# Side-chain replacements in a minibinder against ribonuclease VapC

The target is the bacterial ribonuclease VapC.

Target sequence: MKLLDTNVLSALMRREPDARVVAWLDAQEPETVWTTTITVFEARYGLALLSEGRRRQALLASLEALLEDDLRWRVLPLDARAATLAAELAARRRRQGRPVDLRDTLIAGIALAHRATIVTRNRRHFADLEVDVVNPWAAD

Starting binder sequence: KKSYLERHYYHLGQFYAKEILASGKVGGDKAKIVKETFKEMKEYMNDDDDDDDDDDDDDDDDEKFKKFKKLPFKLLEIYLDLQ

Computed backbone of the complex, before any changes:
């Protein structure tokens, strides 16, 4: 189970998707590729901030196609267990004097609850976790 | 069966064709071009994988994909002209 973050989704949604992210995605078994409700929220929020127009409409259509056809709505929610693990992680990071990013912390909670791999451009944001972290932009 | 890029460009073409035809602003000849262009895209998505017996066809497949990739942008040009 691999959870795509917002940067990965955005790279796939572009009019011309990022070649490295595409190559990574095409190498995966489809049923292992998921995302989270946190990522869906961020993607929809980011598109809602764009000016009304053709670009925004095309990106919304790409997001809907990605979620429905490529992911088949394999979207993990922030449930009570994931929220508990996220809260414990947030508290640990705060005691260590680290900035607490709510988005990253909630995604991490979901990943911990499911022992899922996090797929992200920003591996360092999750370096303190006991889950695998993959950057599809990185060379082998 | 189809790569992510092939699915992605198909969905772009589908979006543009749907928006153009739903607008009510495109008359007979342009509406026919839009429908035929998207029909070509559908034929691409339904074709090829069952008939692939030739290793030297890799260059031909690349040319088929290059032609396919242009179709949603042809529809985009028509879509932009509706404004």

All structures, and all gains and losses in binding, are computational predictions that have not been checked by experiment.

## Step 1. Position 12, L to M

The replacement of L to M at position 12, in the binder's first helix, is predicted to improve binding. Both side chains rest against target R15, and elsewhere binder L80 gains a backbone hydrogen bond to target R54. The unbranched, flexible methionine may settle more easily beside the long arginine side chain. This variant becomes the working design.

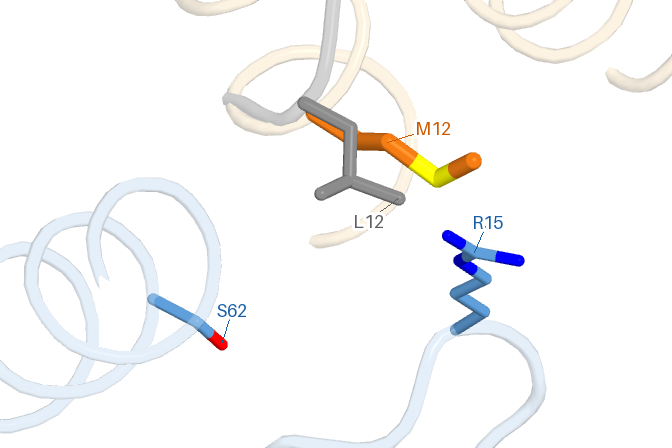
L to M at binder position 12 with target R15 and S62, showing the old side chain in gray, the new one in orange and target residues in blue. These views use one predicted model apiece and draw its polar contacts as dashes; only those that persist from model to model count as bonds in the text.

## Step 2. Position 46, N to K

Changing N to K at position 46, in the second helix, leaves predicted binding about the same. Neither residue keeps in contact with the target, so the added positive charge has no evident partner there. The working design retains N46.

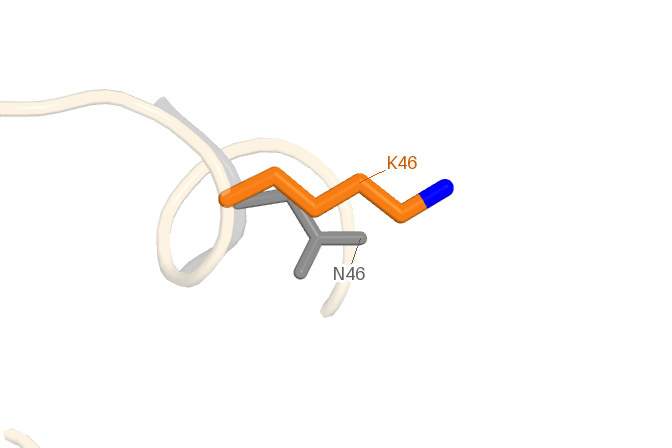
N to K at binder position 46, with no target residue near enough to draw.

## Step 3. Position 76, L to V

With L to V at position 76, in the third helix, the variant roughly matches the working design in silico. Leucine lies against target R15, which the shorter valine only grazes. Near target R54, binder L80 and L82 lose backbone hydrogen bonds, but L80 gains a packing contact and binder K25 no longer brings its positive charge close. These shifts may offset one another, and L76 stays.

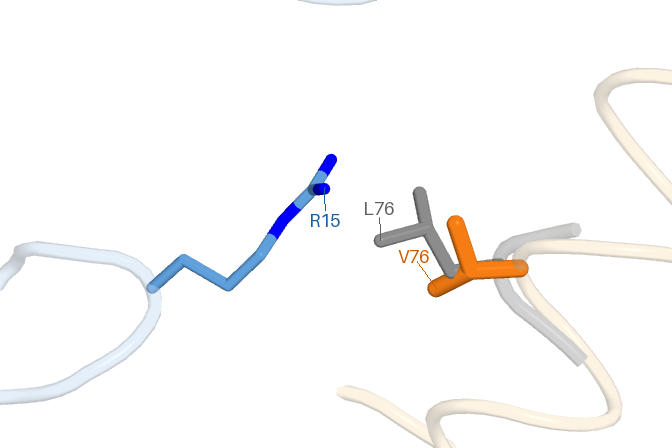
L to V at binder position 76, beside target R15.

## Step 4. Position 4, Y to V

The replacement of Y to V at position 4, in the first helix, gives a far poorer predicted binder. Tyrosine nestles among target L12, P17, V22, L25 and D70 and hydrogen bonds to the backbone of target L12. Valine keeps this position's backbone hydrogen bond to target D26 but reaches only V22, L25 and D26. This largely hydrophobic pocket appears to suit a long aromatic side chain with a polar tip, although ring and hydroxyl are not tested separately. Y4 is retained.

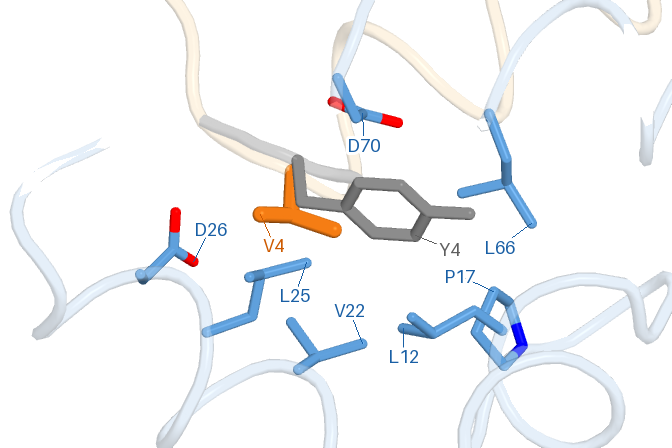
Y to V at binder position 4, among target L12, P17, V22, L25, D26, L66 and D70.

## Step 5. Position 15, F to V

On changing F to V at position 15, further along the first helix, the modelled interface deteriorates sharply. The phenyl ring covers target Q57, A58 and A61, whereas valine just brushes A61. Binder L76 also loses its contact with target R15, and contacts around target R54 rearrange. The small alanines probably leave a shallow hollow on the target helix that takes a large side chain to fill. The working design keeps F15.

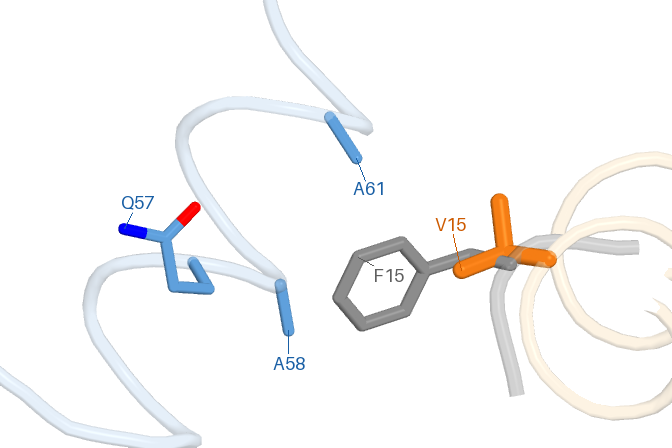
F to V at binder position 15, facing target Q57, A58 and A61.

## Step 6. Position 80, L to F

A variant with L to F at position 80, in the third helix, outperforms the working design in silico. Leucine offers only a backbone hydrogen bond to target R54. Phenylalanine preserves that bond and also lies against target R54 and R55. A flat ring can meet both the aliphatic stem and the guanidinium group of an arginine, which plausibly accounts for the gain. F80 joins M12 in the working design.

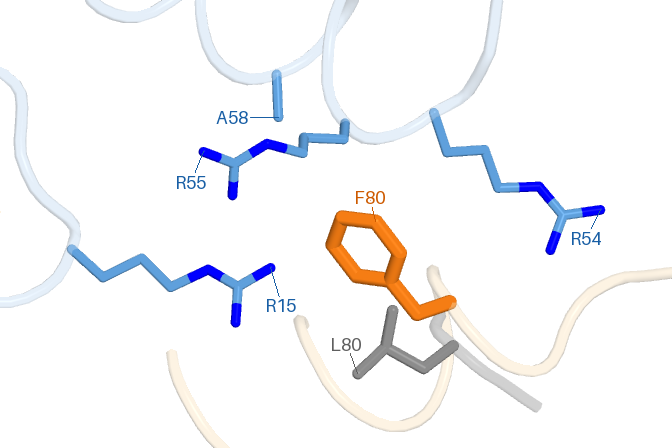
L to F at binder position 80, with target R15, R54, R55 and A58.

## Step 7. Position 12, M to F

Changing M to F at position 12 is predicted to impair binding severely. The ring contacts target R15 as methionine does, and the losses appear in the binder's third helix: F73 leaves target E16, and Y79 loses its hydrogen bonds to target R54 and Q57. A new hydrogen bond from binder Y9 to target E16 does not compensate. Bulkier and stiffer than leucine or methionine, the ring may keep that helix from seating properly. M12 stays.

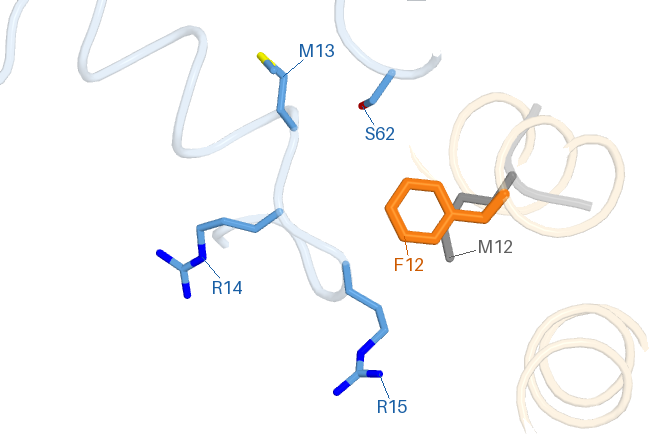
M to F at binder position 12, with target M13, R14, R15 and S62.

## Step 8. Position 83, Q to N

The replacement of Q to N at position 83, the binder's C-terminal loop residue, makes little difference to predicted binding. Either amide only skims target R54, so shortening the side chain removes little. The working design is unchanged.

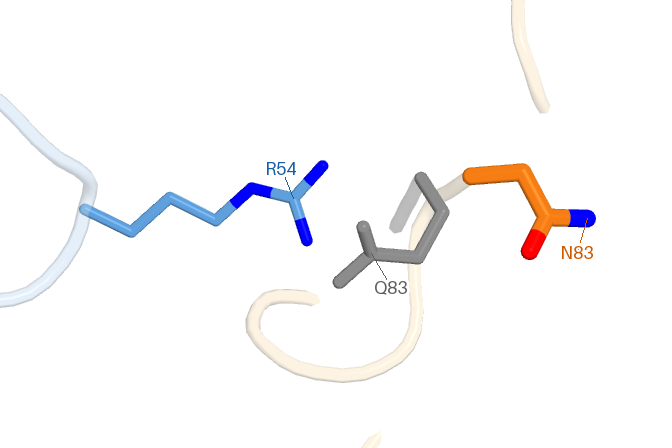
Q to N at binder position 83, near target R54.

## Step 9. Position 69, K to R

With K to R at position 69, in the third helix, the design is predicted to bind about as well as before. Both residues form a salt bridge with target E16, suggesting that either positive group serves. Binder Y9 gains a hydrogen bond to the same glutamate without evident benefit. K69 is kept.

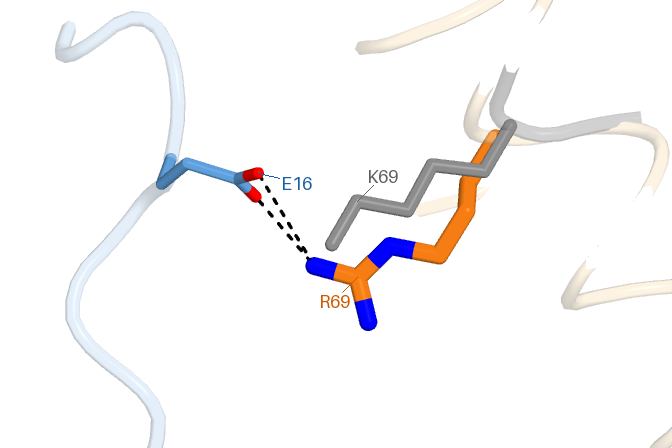
K to R at binder position 69, opposite target E16.

## Step 10. Position 73, F to M

Changing F to M at position 73, also in the third helix, is neutral in silico. Phenylalanine leans on target R15 and E16, while methionine makes only glancing contact with E16. Meanwhile binder M12 moves from target R15 to A58 and S62, and binder Y9 hydrogen bonds to target E16. These adjustments may make up for the missing ring, but the replacement is not adopted.

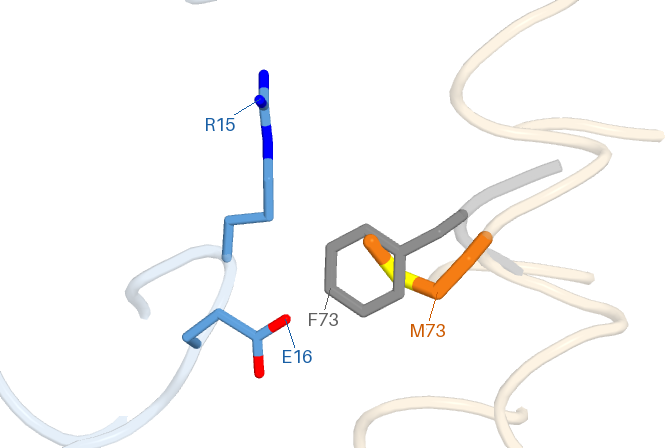
F to M at binder position 73, with target R15 and E16.

## Step 11. Position 11, H to F

The variant carrying H to F at position 11, in the first helix, is predicted to bind worse. Both rings sit against target A65 and D69, but only histidine hydrogen bonds to D69. Binder F80 also loses its backbone hydrogen bond to target R54. A likely cost is that the aspartate now faces a nonpolar ring in place of a polar partner. H11 remains.

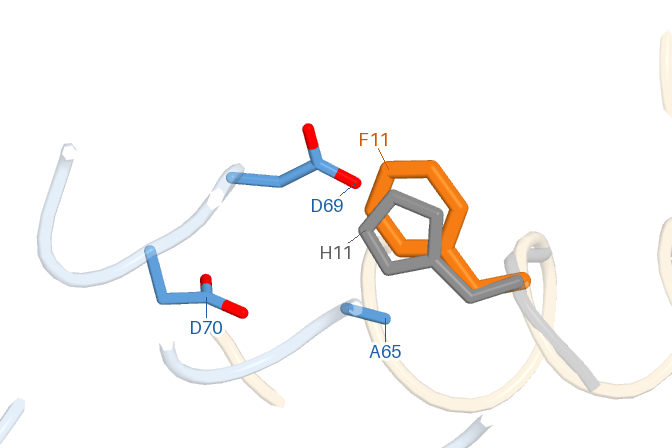
H to F at binder position 11, with target A65, D69 and D70.

## Step 12. Position 73, F to K

After the replacement of F to K at position 73, predicted binding holds about level. Lysine gives up the ring's contacts with target R15 and E16 and, despite its charge, forms no lasting salt bridge to E16. As in step 10, binder M12 shifts to target A58 and S62, and binder Y9 bonds to target E16. The ring thus seems dispensable, although the working design keeps it.

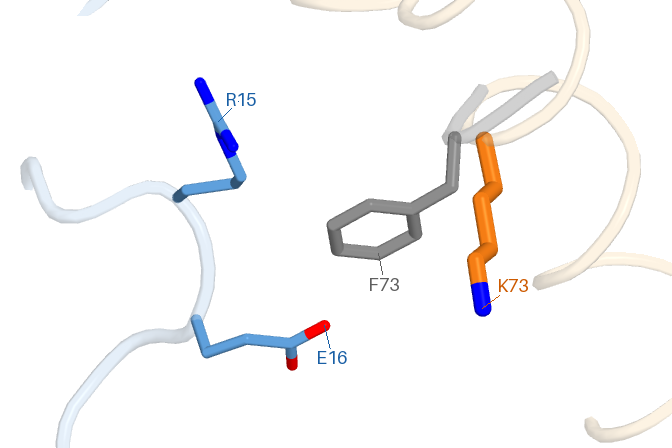
F to K at binder position 73, with target R15 and E16.

## Step 13. Position 16, Y to F

A design with Y to F at position 16, in the first helix, underperforms in silico. Tyrosine hardly meets target A58, whereas phenylalanine presses against Q57, A58 and A61. Contacts change along the helix as well. Binder S3, H8 and Y9 gain interactions with target D26, M13 and R15, respectively. However, binder L5 leaves target V22, binder H8 loses its hydrogen bond to the target R15 backbone, and binder H11 loses its bond to target D69. Removing the hydroxyl may let the helix settle into a less favorable pose. Y16 is retained.

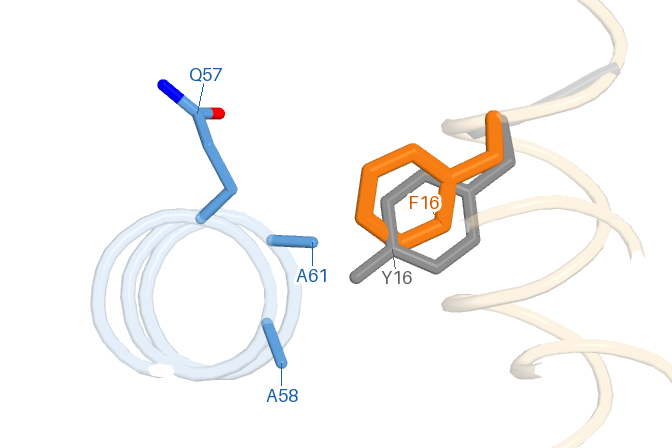
Y to F at binder position 16, with the old binder laid onto the new pose beside target Q57, A58 and A61.

## Step 14. Position 9, Y to T

Changing Y to T at position 9, in the first helix, yields a poorer predicted binder. Tyrosine lightly touches target R15, P17 and E16, and threonine holds none of them. Target E16 also loses its salt bridge with binder K69 and its contact with binder F73. The tyrosine may brace those residues, or the β-branched threonine may suit the helix less well. Y9 stays.

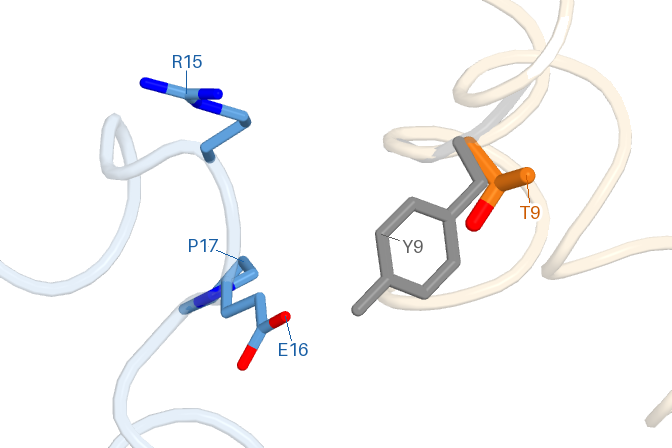
Y to T at binder position 9, near target R15, E16 and P17.

## Step 15. Position 62, D to K

The charge reversal of D to K at position 62, in the third helix, has no appreciable effect on predicted binding. Neither side chain engages the target, which probably explains the indifference to charge. Binder D62 is kept.

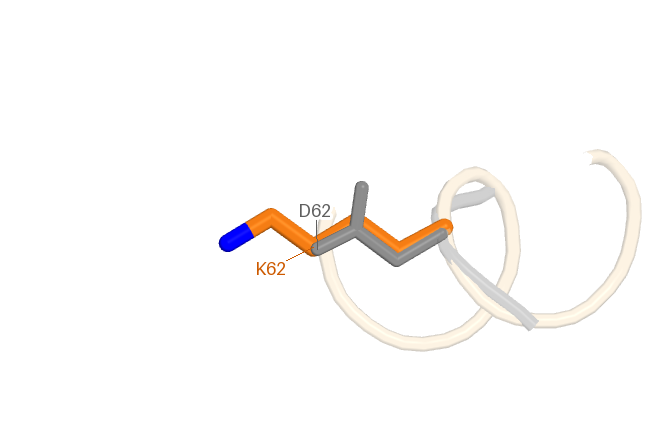
D to K at binder position 62, with no target residue within drawing range.

## Step 16. Position 72, P to H

With P to H at position 72, in the third helix, the modelled interface improves. Neither residue makes sustained contact with the target. Binder M12 moves from target R15 onto A58, A61 and S62, while binder H8 and F73 lose their interactions with target R15. Similar movements of M12 bring no gain in steps 10 and 12, so the contacts do not clearly explain the result. Proline lacks a backbone amide hydrogen, and removing it may allow a more regular helix. H72 enters the working design.

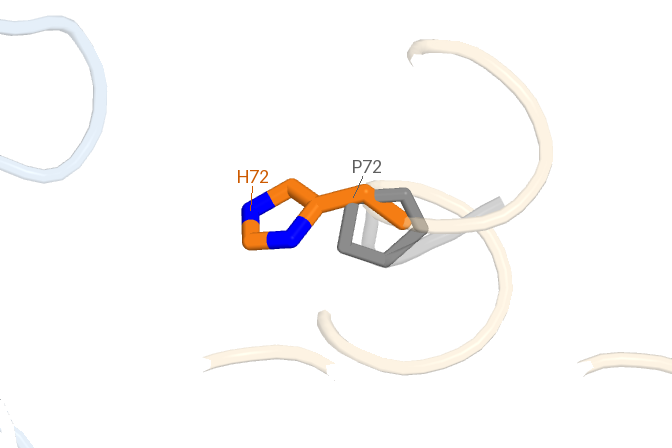
P to H at binder position 72, with no target residue close enough to show.

## Step 17. Position 77, E to D

The replacement of E to D at position 77, in the third helix, leaves the design on a par in silico. Neither acid holds onto the target. Binder F80 regains a backbone hydrogen bond to target R54 as binder Y79 loses its bond to target Q57, possibly an even trade. E77 remains.

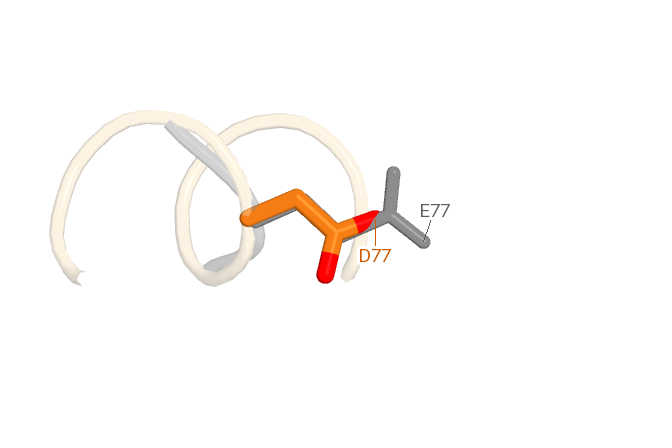
E to D at binder position 77, with no target residue near enough to appear.

## Step 18. Position 83, Q to N

Repeated with H72 now present, Q to N at position 83 again leaves predicted binding essentially unchanged. Both residues make only marginal contact with target R54, and added packing of binder L82 against that arginine brings no clear benefit. Q83 is retained.

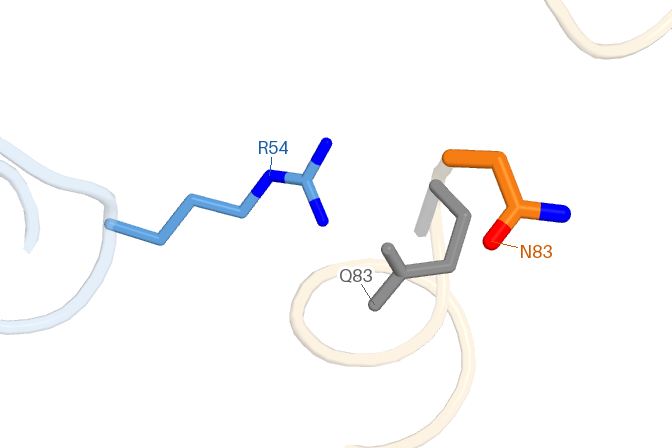
Q to N at binder position 83, alongside target R54.

## Step 19. Position 11, H to N

Changing H to N at position 11 gives a comparable predicted binder. Asparagine no longer packs against target D69 but keeps the hydrogen bond to it, along with the contact with target A65. Phenylalanine in step 11 keeps the packing, loses the bond and fares worse, so the hydrogen bond appears to matter more than the ring. The working design keeps H11.

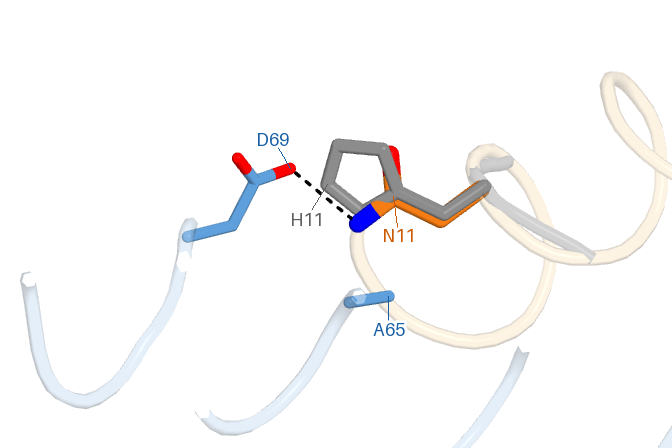
H to N at binder position 11, with target A65 and D69.

## The final design

The best design comes from step 16 and combines L to M at position 12, L to F at position 80 and P to H at position 72. It is predicted to bind far better than the starting binder, and its interface is modelled with confidence.

Final binder sequence: KKSYLERHYYHMGQFYAKEILASGKVGGDKAKIVKETFKEMKEYMNDDDDDDDDDDDDDDDDEKFKKFKKLHFKLLEIYFDLQ

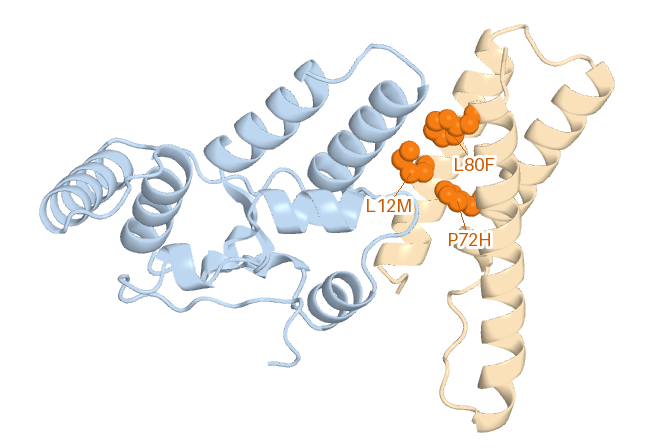
The whole final complex, with the target in pale blue, the binder in pale orange and side chains that differ from the start as orange spheres.

## What VapC wants from a binder

The predictions favor a first helix anchored by large aromatic side chains. Binder Y4 fills the pocket around target L12, P17, V22 and L25, and binder F15 covers target Q57, A58 and A61. Between them, position 11 is best served by a hydrogen bond donor for target D69, such as histidine or asparagine, and position 12 by a flexible methionine. Tyrosines at positions 9 and 16 are favored over the alternatives tried, despite their light contacts. Binder L5, R7 and H8 also meet the target, R7 through a salt bridge to target D70, but their importance is untested.

In the third helix, the predictions favor an aromatic ring at position 80 against target R15, R54 and R55, and histidine over proline at position 72. Either lysine or arginine at position 69 pairs with target E16. The replacements tried at binder positions 46, 62, 73, 76, 77 and 83 make little difference.

The models argue against shrinking positions 4, 9 or 15, and against phenylalanine at positions 11, 12 or 16. Added hydrophobic contact is expected to help only where it leaves the surrounding hydrogen bonds and the seating of the helices intact.